Variant notes on a nanobody against bacterial ribosomal protein uL22

The target is the large ribosomal subunit protein uL22 from Bacteria, and the binder is a nanobody (VHH). Residue numbers simply count along each chain as shown, so they are not Kabat or IMGT numbers.

Target sequence: MESRAISRYNRVSARKARLVADVVRGLPVEQAVHALELMPKKAAPIIQKTILAAVANARQKDEAMGMSEADFVISEIIVEEGPTQKRIRARAQGRAFRIRKRTSHIKVTVAAGVETDNAAAGE

Starting nanobody: QVQLQESGGGLVQAGGSLRLSCKASGILLELHLVTWYRQAPGKERELVALIYVAGGTLTVDSVKGRFTISRDNVQNTVYLEMNNLKPEDTAVYYCNAYLASRRRIYWGQGTQVTVSS

Co-folded model of the target and the binder:
């Protein structure tokens, strides 16, 4: 069972967001959330919130009600370029000039069904 | 059959050092995300450090600069080198290995670390 969440028009470049996404791709949700909390990167809280939204979406389904973050892994995380926003900024002596702000879209899929082998764990 | 064996725990004075080992058989740790967790009495298990398949590492702020995770692919072993130990580091330390291709988690039995004042 899989569930998805999307964060669109994030004010972070796709390149920078992809670097953070690569660190957490494929991880269990619990470990990914801890990793993102430790990153002083603009994309980290954005990706964390998107992961948790995907888990919340999964928990809305009857078959997944009562599951926790520990029951999910990040099966897919895709970062796409969004539109480049052009802003006007007044600077120095009333002159205006344009600045470019890159954006990105972040798509997270989480999946349930992590198998835990207790052969060595003793639990 | 898969086994993760933690070793290297024990009793140590504050300020001392220990090196924990997580040796695997039946799986290759180089293909796994390997995480050290710890659990103090009456507390929830908490993540301490991890090493990615590609070799990058991450440590939590409370142990950053004191603990180092590393992997020896020849020995199929992951280490946690713990320096400048404090009484709050006292816990059972667990090795966790995650294989993403199969969504499979393996746990070790844990090794006790006790840091006295």
């Amino acid at each position: 069972m899989e569930s998805r969440a999307i964060s669109r028009y994030n004010r972070v470049s796709a390149r920078k967001a992809r670097l953070v996404a690569d660190v957490v791709r494929g991880l269990p949700v619990e470990q990914a959330v801890h990793a993102l909390e430790l990153m002083p990167k603009k994309a980290a809280p954005i990706i964390q919130k998107t992961i948790l939204a995907a888990v919340a979406n999964a928990r809305q389904k009857d078959e997944a009600m009562g599951m926790s973050e520990a029951d999910f892994v990040i099966s897919e995380i895709i970062v796409e370029e969004g539109p480049t926003q052009k802003r006007i900024r007044a600077r120095a002596q009333g002159r205006a000039f344009r600045i470019r702000k890159r954006t990105s879209h972040i798509k997270v899929t989480v999946a349930a069904g992590v198998e835990t082998d207790n052969a060595a764990a003793g639990e | 059959q898969v086994q993760l064996q933690e070793s290297g725990g024990g009793l140590v004075q504050a300020g001392g050092s220990l090196r924990l080992s997580c040796k695997a058989s039946g799986i290759l740790l180089e293909l796994h995300l390997v995480t050290w967790y710890r659990q103090a009495p009456g507390k929830e298990r908490e993540l301490v450090a991890l090493i990615y398949v590609a070799g990058g590492t991450l440590t939590v702020d409370s142990v950053k600069g004191r603990f180092t995770i590393s992997r020896d692919n020849v020995q199929n072993t992951v280490y946690l080198e713990m320096n400048n130990l404090k009484p709050e580091d006292t816990a059972v330390y667990y090795c966790n290995a995650y294989l993403a291709s199969r969504r499979r988690i393996y746990w070790g039995q844990g090794t006790q670390v006790t840091v006295s004042s």

All the structures and outcomes below were computed by a model; none was measured at the bench.

The first variant was p.Leu58Arg, in CDR2, with the starting nanobody as the parent. Leu58 packed against Ala35 and Leu38 on a helix of the target. Swapping in p.Leu58Arg was predicted to leave a weaker binder of the target, so the parent stayed as it was. The model could not settle on a placement for Arg58. The likely problem is a long, charged side chain facing an apolar patch that offers it no partner.

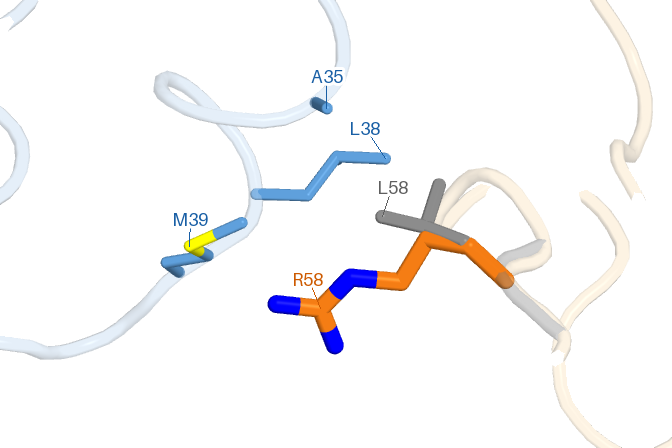
p.Leu58Arg laid onto the parent's pose, with the old side chain gray, the new one orange and target residues Ala35, Leu38 and Met39 blue. Throughout, dashed lines are the polar contacts of just the one model drawn; the text counts only contacts that most of the models share.

Next came p.Arg103Ile, in CDR3. The parent's Arg103 packed on the target's Val73, and its backbone hydrogen-bonded with the backbone of Glu115. p.Arg103Ile: a worse binder, by prediction, and the change was dropped. No reliable position emerged for Ile103. Losing a positive charge close to the target's Glu115 may be part of the cost, although the parent's contacts showed no charge pairing by Arg103 at this stage.

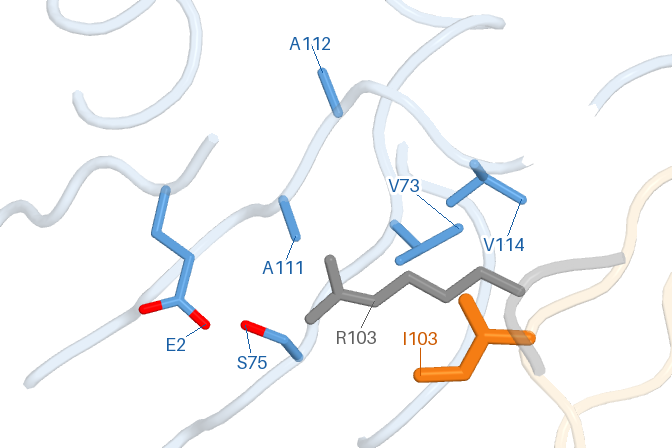
Close-up of p.Arg103Ile with target residues Glu2, Val73, Ser75, Ala111, Ala112 and Val114.

The third variant was p.Tyr52Gly, in CDR2. Tyr52 lay against Val23 and Leu27 of the target. Applied to this binder, p.Tyr52Gly was predicted to be detrimental to binding, and the parent was kept. Gly52 had no dependable pose. Glycine has no side chain, so it probably could not replace the tyrosine's packing against those apolar residues.

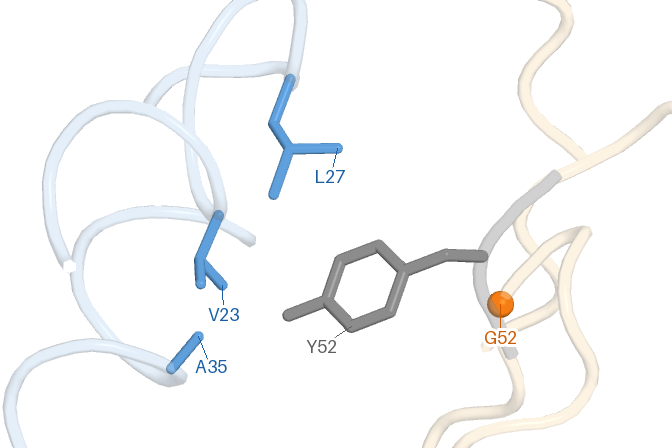
Close-up of p.Tyr52Gly with target residues Val23, Leu27 and Ala35.

p.Leu58Gly returned to the CDR2 position that packs on the target's Ala35 and Leu38. Our model suggested that p.Leu58Gly hinders recognition of the target, so Leu58 remained. Gly58 could not be placed with confidence either. Arginine had brought the wrong chemistry here; glycine most likely fails because it leaves the patch uncovered.

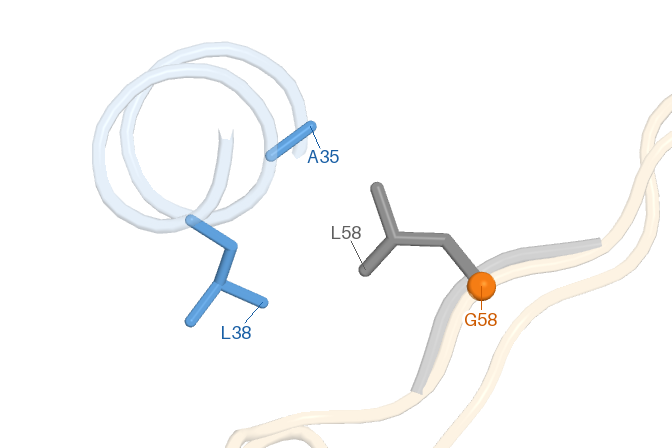
p.Leu58Gly laid onto the parent's pose, with target residues Ala35 and Leu38.

The next change was p.Leu50Tyr, also in CDR2. Leu50 made no steady contact with the target. With p.Leu50Tyr in place, predicted binding was greatly improved relative to the parent, and this variant became the new parent. The Tyr50 side chain hydrogen-bonded to the backbone of the target's Gln31 and Ala35, and Tyr50 also bonded to His34 and packed on Gln31 and His34. Nearby, Leu33 now packed on Pro28, Val60 packed on His34, and the backbone of Thr59 hydrogen-bonded to His34. A plausible reason is that tyrosine combines an aromatic ring with a hydroxyl, which suits a mixed polar surface that leucine could not use.

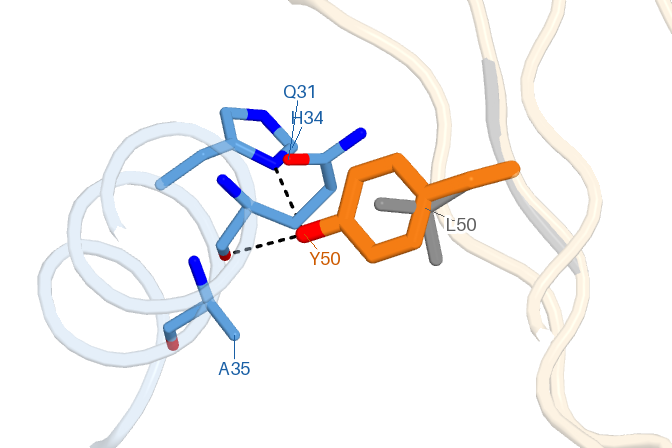
p.Leu50Tyr with the old binder laid onto the new pose, and target residues Gln31, His34 and Ala35.

On that background came p.Leu33Asn, in CDR1. Leu33 packed on the target's Pro28 and Gln31. Swapping in p.Leu33Asn was predicted to leave a much weaker binder, and it was not carried forward. The model gave Asn33 no trustworthy placement. A polar amide is probably a poor substitute for leucine's apolar surface beside a proline.

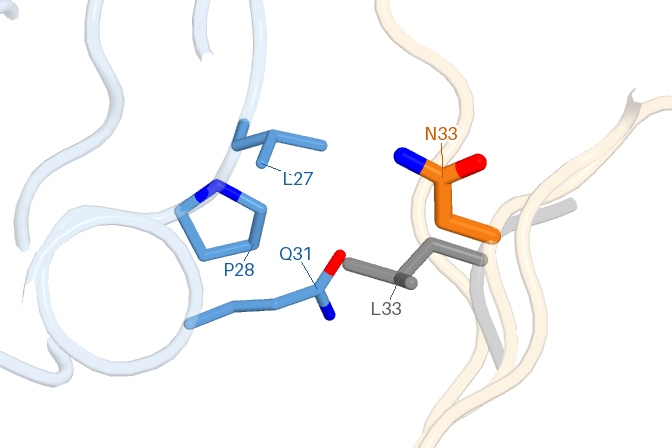
Close-up of p.Leu33Asn with target residues Leu27, Pro28 and Gln31.

p.Leu33Phe tested an aromatic residue at the same place, again replacing a leucine that touched Pro28 and Gln31. p.Leu33Phe: a far worse binder, as modelled, so Leu33 stayed. Phe33 did pack, on Leu27 and Gln31, and Arg104 gained a salt bridge with the target's Asp117, while Arg103 lost its packing on Val73. Since Phe33 is apolar and still in contact, its extra bulk is the likelier fault.

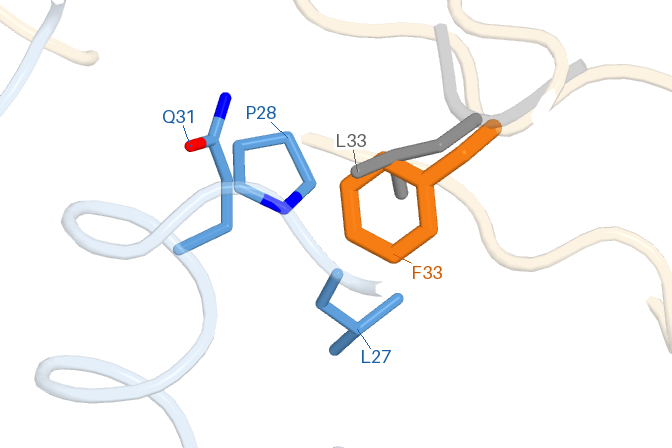
Close-up of p.Leu33Phe with target residues Leu27, Pro28 and Gln31.

p.Tyr52Phe removed only a hydroxyl from the CDR2 tyrosine, which at this point packed on the target's Leu27. Applied to the parent, p.Tyr52Phe was predicted to be beneficial for binding, and it became part of the new parent. Phe52 packed on Val23 instead. Around it, Tyr50 added packing on Ala35 and Leu58 on Met39, while Tyr37 lost a hydrogen bond to Glu30. The hydroxyl of Tyr52 had no recorded hydrogen bond to the target, so shedding it next to apolar residues may have cost nothing and helped the fit.

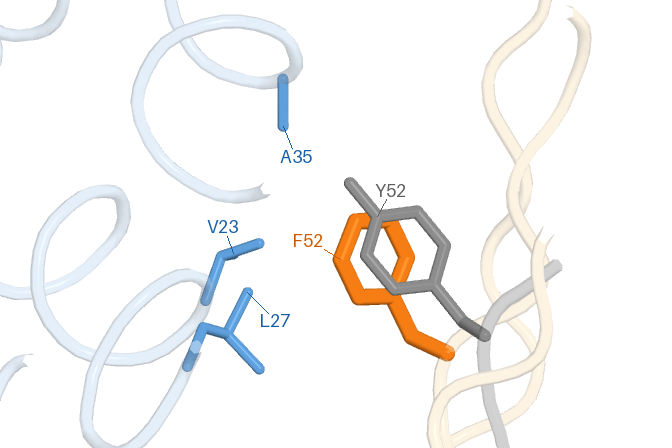
Close-up of p.Tyr52Phe with target residues Val23, Leu27 and Ala35.

The following variant joined three changes: p.Leu33Phe in CDR1, with p.Tyr98Gln and p.Ile105Val in CDR3. Leu33 packed on Leu27 and Gln31. The Tyr98 side chain hydrogen-bonded to the backbone of Gly26, and Tyr98 packed on Gly26, Leu27 and Pro28. Ile105 packed on Val114 and Thr116 and paired through its backbone with Glu115 and Asp117. Our model suggested that the trio strongly hinders recognition of the target, and none of it was kept. No firm pose was found for any of the new residues. p.Leu33Phe had already been predicted to be harmful alone on an earlier parent, so the share owed to the CDR3 changes cannot be told.

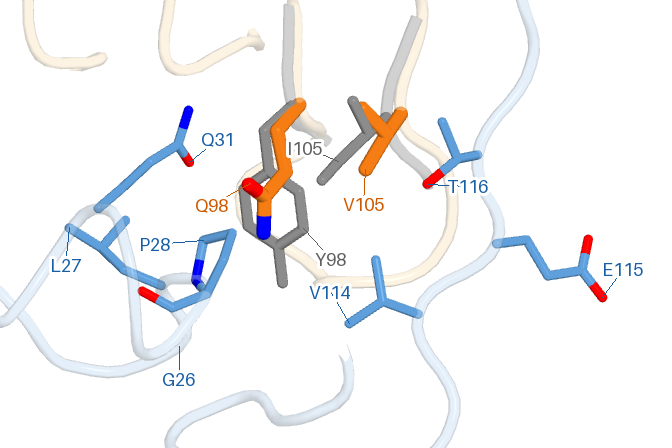
p.Tyr98Gln and p.Ile105Val laid onto the parent's pose, with target residues Gly26, Leu27, Pro28, Gln31, Val114, Glu115 and Thr116.

p.Ile105Thr was then tried by itself. The parent's Ile105 had the same contacts as just described, with Val114, Thr116, Glu115 and Asp117. For p.Ile105Thr, the predicted binding call was heavily weakened relative to the parent, and isoleucine stayed. Yet Thr105 kept all of those contacts, and Leu47 even gained packing on Gln31. The contacts therefore do not explain the drop; threonine's smaller apolar surface is one possibility.

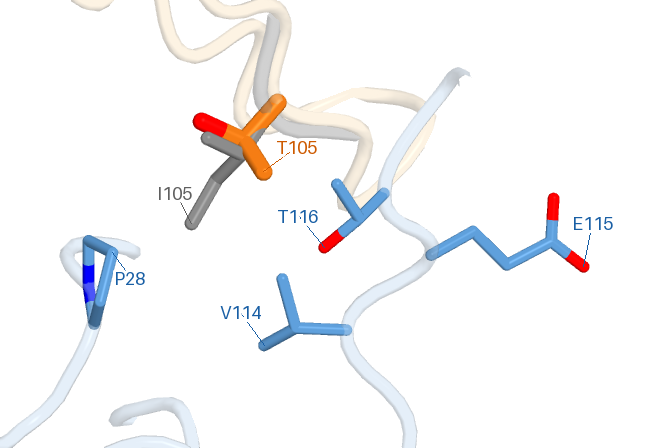
Close-up of p.Ile105Thr with target residues Pro28, Val114, Glu115 and Thr116.

Another triple followed: p.Tyr50Phe and p.Phe52Leu in CDR2, and p.Arg103His in CDR3. Tyr50 hydrogen-bonded to the backbone of Gln31 and Ala35 and packed on Gln31, His34 and Ala35; Phe52 packed on Val23; Arg103 packed on Val73 and paired by backbone with Glu115. Swapping in all three was predicted to leave a far weaker binder, and the parent stood. The whole pose shifted. Phe50 packed only on Gln31, Leu52 moved to Leu27, and His103 made only faint contact with the target. Phe50 cannot form tyrosine's side-chain hydrogen bonds, which may matter, but the three effects are not separable here.

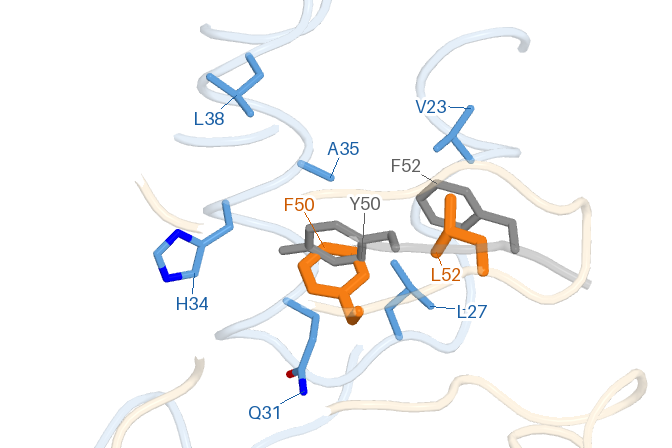
Close-up of p.Tyr50Phe and p.Phe52Leu with target residues Val23, Leu27, Gln31, His34, Ala35 and Leu38.

p.Leu58Tyr put an aromatic residue at the CDR2 position that now packed on Ala35, Leu38 and Met39. p.Leu58Tyr: a worse binder in the prediction, so it was set aside. Tyr58 still packed on Ala35 and Leu38 but not on Met39. Elsewhere, Asn96 lost a hydrogen bond to Gln31, and Trp107 lost backbone pairing with Asp117. The larger side chain may have disturbed its surroundings more than it helped locally.

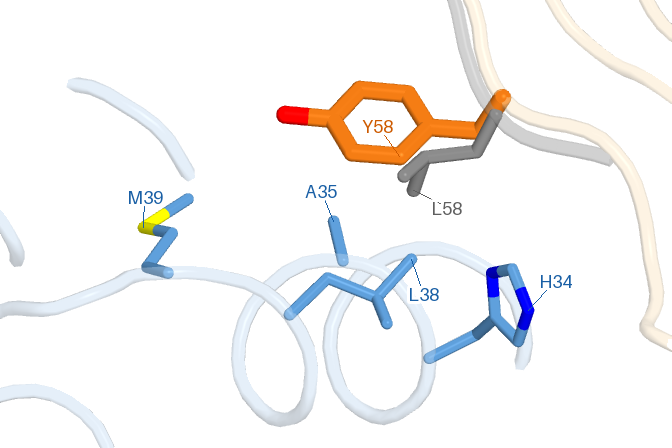
p.Leu58Tyr with the old binder laid onto the new pose, and target residues His34, Ala35, Leu38 and Met39.

Next, p.Leu28Thr in CDR1, p.Leu58Asn in CDR2 and p.Ile105Thr in CDR3 were made together. Leu28 had no steady target contact, Leu58 packed on Ala35, Leu38 and Met39, and Ile105 held its usual contacts with Val114 through Asp117. Applied together, they were predicted to be beneficial for binding the target, and all three entered the new parent. Thr28 still touched nothing steadily, Asn58 packed only on Leu38, and Thr105 reproduced the isoleucine's contacts. Leu47 gained packing on Glu30 and Gln31, but Asn96 lost its bond to Gln31. p.Ile105Thr alone had been predicted to be very harmful, so the gain depends on the combination. The contacts do not reveal which partner made the difference.

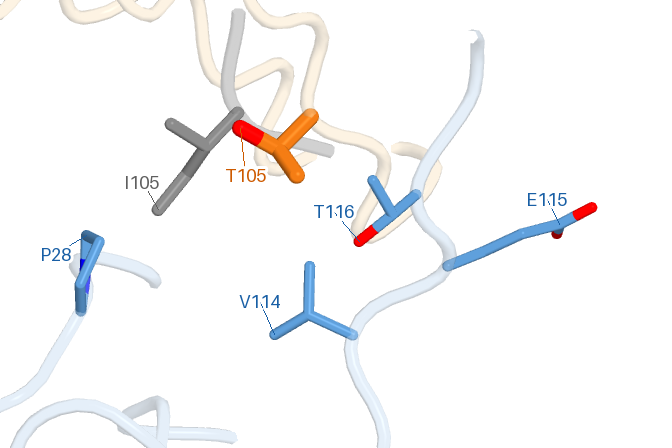
Close-up of p.Ile105Thr with target residues Pro28, Val114, Glu115 and Thr116.

p.Leu33Phe, p.Tyr50Leu and p.Phe52Tyr were then combined. In the new parent, Leu33 packed on Pro28 and Gln31, Tyr50 packed on and hydrogen-bonded to the Gln31, His34 and Ala35 stretch, and Phe52 packed on Leu27. Our model suggested that this set severely hinders recognition of the target, and it was discarded. Phe33 packed on Leu27 and Gln31, Tyr52 on Val23 and Ala35, but Leu50 had only marginal contact, and Arg103 lost a salt bridge with Glu2. Leucine cannot form tyrosine's side-chain hydrogen bonds, a likely contributor among several.

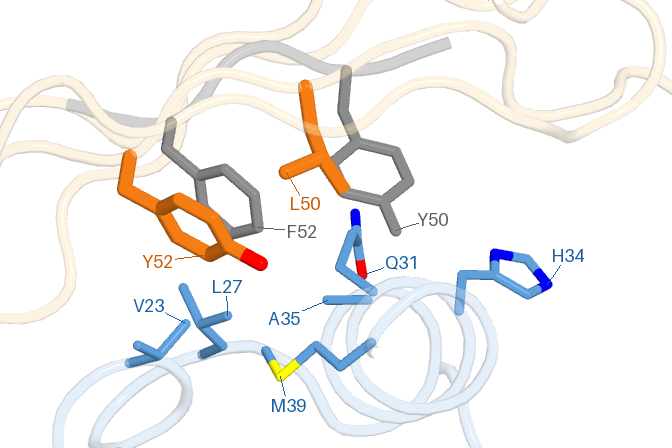
Close-up of p.Tyr50Leu and p.Phe52Tyr with target residues Val23, Leu27, Gln31, His34, Ala35 and Met39.

The next trio was p.Tyr50Ser in CDR2 with p.Arg103Gln and p.Thr105Asn in CDR3. Tyr50 had the contacts just given; Arg103 formed a salt bridge with the target's Glu2 and a backbone pairing with Glu115; Thr105 packed on Val114 and Thr116 and paired by backbone with Glu115 and Asp117. The predicted binding call was sharply weakened relative to the parent, which was retained. None of the new residues settled into a credible pose. Serine lacks the ring and glutamine lacks the charge, so both losses may contribute, in unknown proportion.

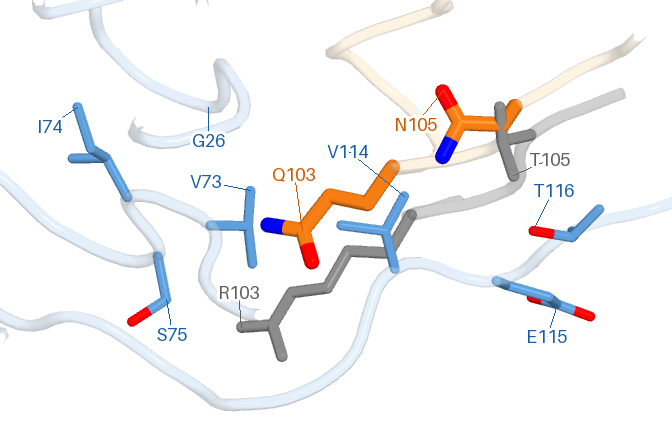
Close-up of p.Arg103Gln and p.Thr105Asn with target residues Gly26, Val73, Ile74, Ser75, Val114, Glu115 and Thr116.

p.Thr35Gly in CDR1 was joined with p.Tyr98Met and p.Arg103Leu in CDR3. Thr35 hydrogen-bonded to Gln31. Tyr98 bonded through its side chain to the backbone of Gly26 and packed on Leu27, Pro28, Val73 and Val114, while Arg103 held Glu2 and Glu115. Swapping in this trio was predicted to leave a much weaker binder, and the parent was unchanged. The model found no convincing position for the replacements. Each removes a polar or charged group that had a partner on the target, which probably explains some of the loss, but not whose change cost most.

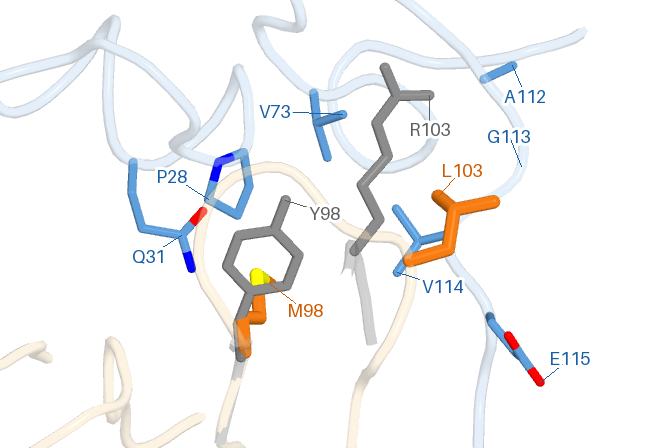
p.Tyr98Met and p.Arg103Leu laid onto the parent's pose, with target residues Pro28, Gln31, Val73, Ala112, Gly113, Val114 and Glu115.

The last variant was p.Tyr50Leu alone. Tyr50 still packed on Gln31, His34 and Ala35 and hydrogen-bonded to His34 and to the backbone of Gln31 and Ala35. p.Tyr50Leu: a far worse binder, according to the model, so tyrosine stayed. Leu50 only grazed Gln31. Leu33 lost its packing on Pro28, Thr35 its hydrogen bond to Gln31, and Leu47 its packing on Glu30. With nothing else altered, the loss probably reflects leucine's lack of a ring and hydroxyl.

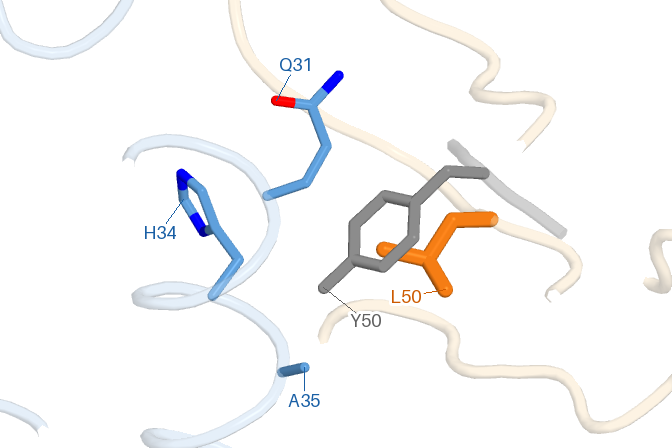
Close-up of p.Tyr50Leu with target residues Gln31, His34 and Ala35.

The overall best design is therefore the parent that entered this last comparison. It carries p.Leu28Thr, p.Leu50Tyr, p.Tyr52Phe, p.Leu58Asn and p.Ile105Thr, and is predicted to bind far better than the starting nanobody.

Best design: QVQLQESGGGLVQAGGSLRLSCKASGITLELHLVTWYRQAPGKERELVAYIFVAGGTNTVDSVKGRFTISRDNVQNTVYLEMNNLKPEDTAVYYCNAYLASRRRTYWGQGTQVTVSS

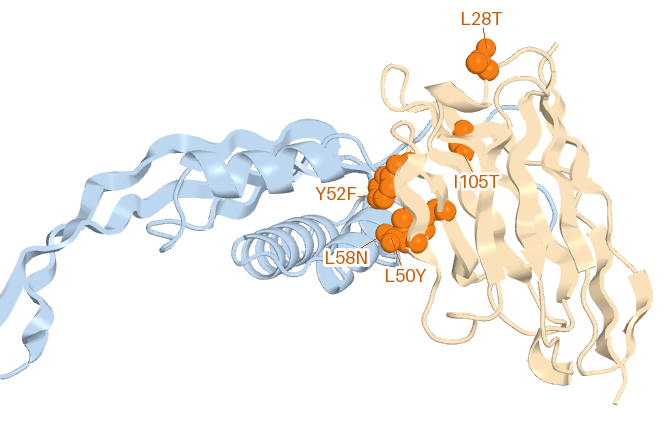
The whole final complex, with the target pale blue, the binder pale orange and the side chains that differ from the start shown as orange spheres.

For this target, the predictions favor a binder built around tyrosine at position 50, facing Gln31, His34 and Ala35. Leucine there was clearly worse on its own, and phenylalanine and serine appeared only in losing combinations. Position 33 favors leucine beside Pro28 and Gln31; asparagine and phenylalanine each lost alone. Position 52 favors phenylalanine over tyrosine near Val23 and Leu27, and glycine should be avoided.

In CDR3, keep Arg103 near Glu2 and Glu115: isoleucine lost alone, while histidine, glutamine and leucine lost only in company. Tyr98, bonded to Gly26, also looks worth keeping, though it was never tested singly. Arg104, in salt bridges with Glu115 and Asp117, was never changed, but its charge suits that acidic edge.

Positions 58 and 105 call for more caution. At 58, arginine, glycine and tyrosine each weakened the predicted binding, while asparagine was accepted only as part of a triple. At 105, threonine hurt alone yet belonged to that same favorable triple, so its value seems to depend on the surrounding sequence. Test such changes both alone and together before drawing a rule from them.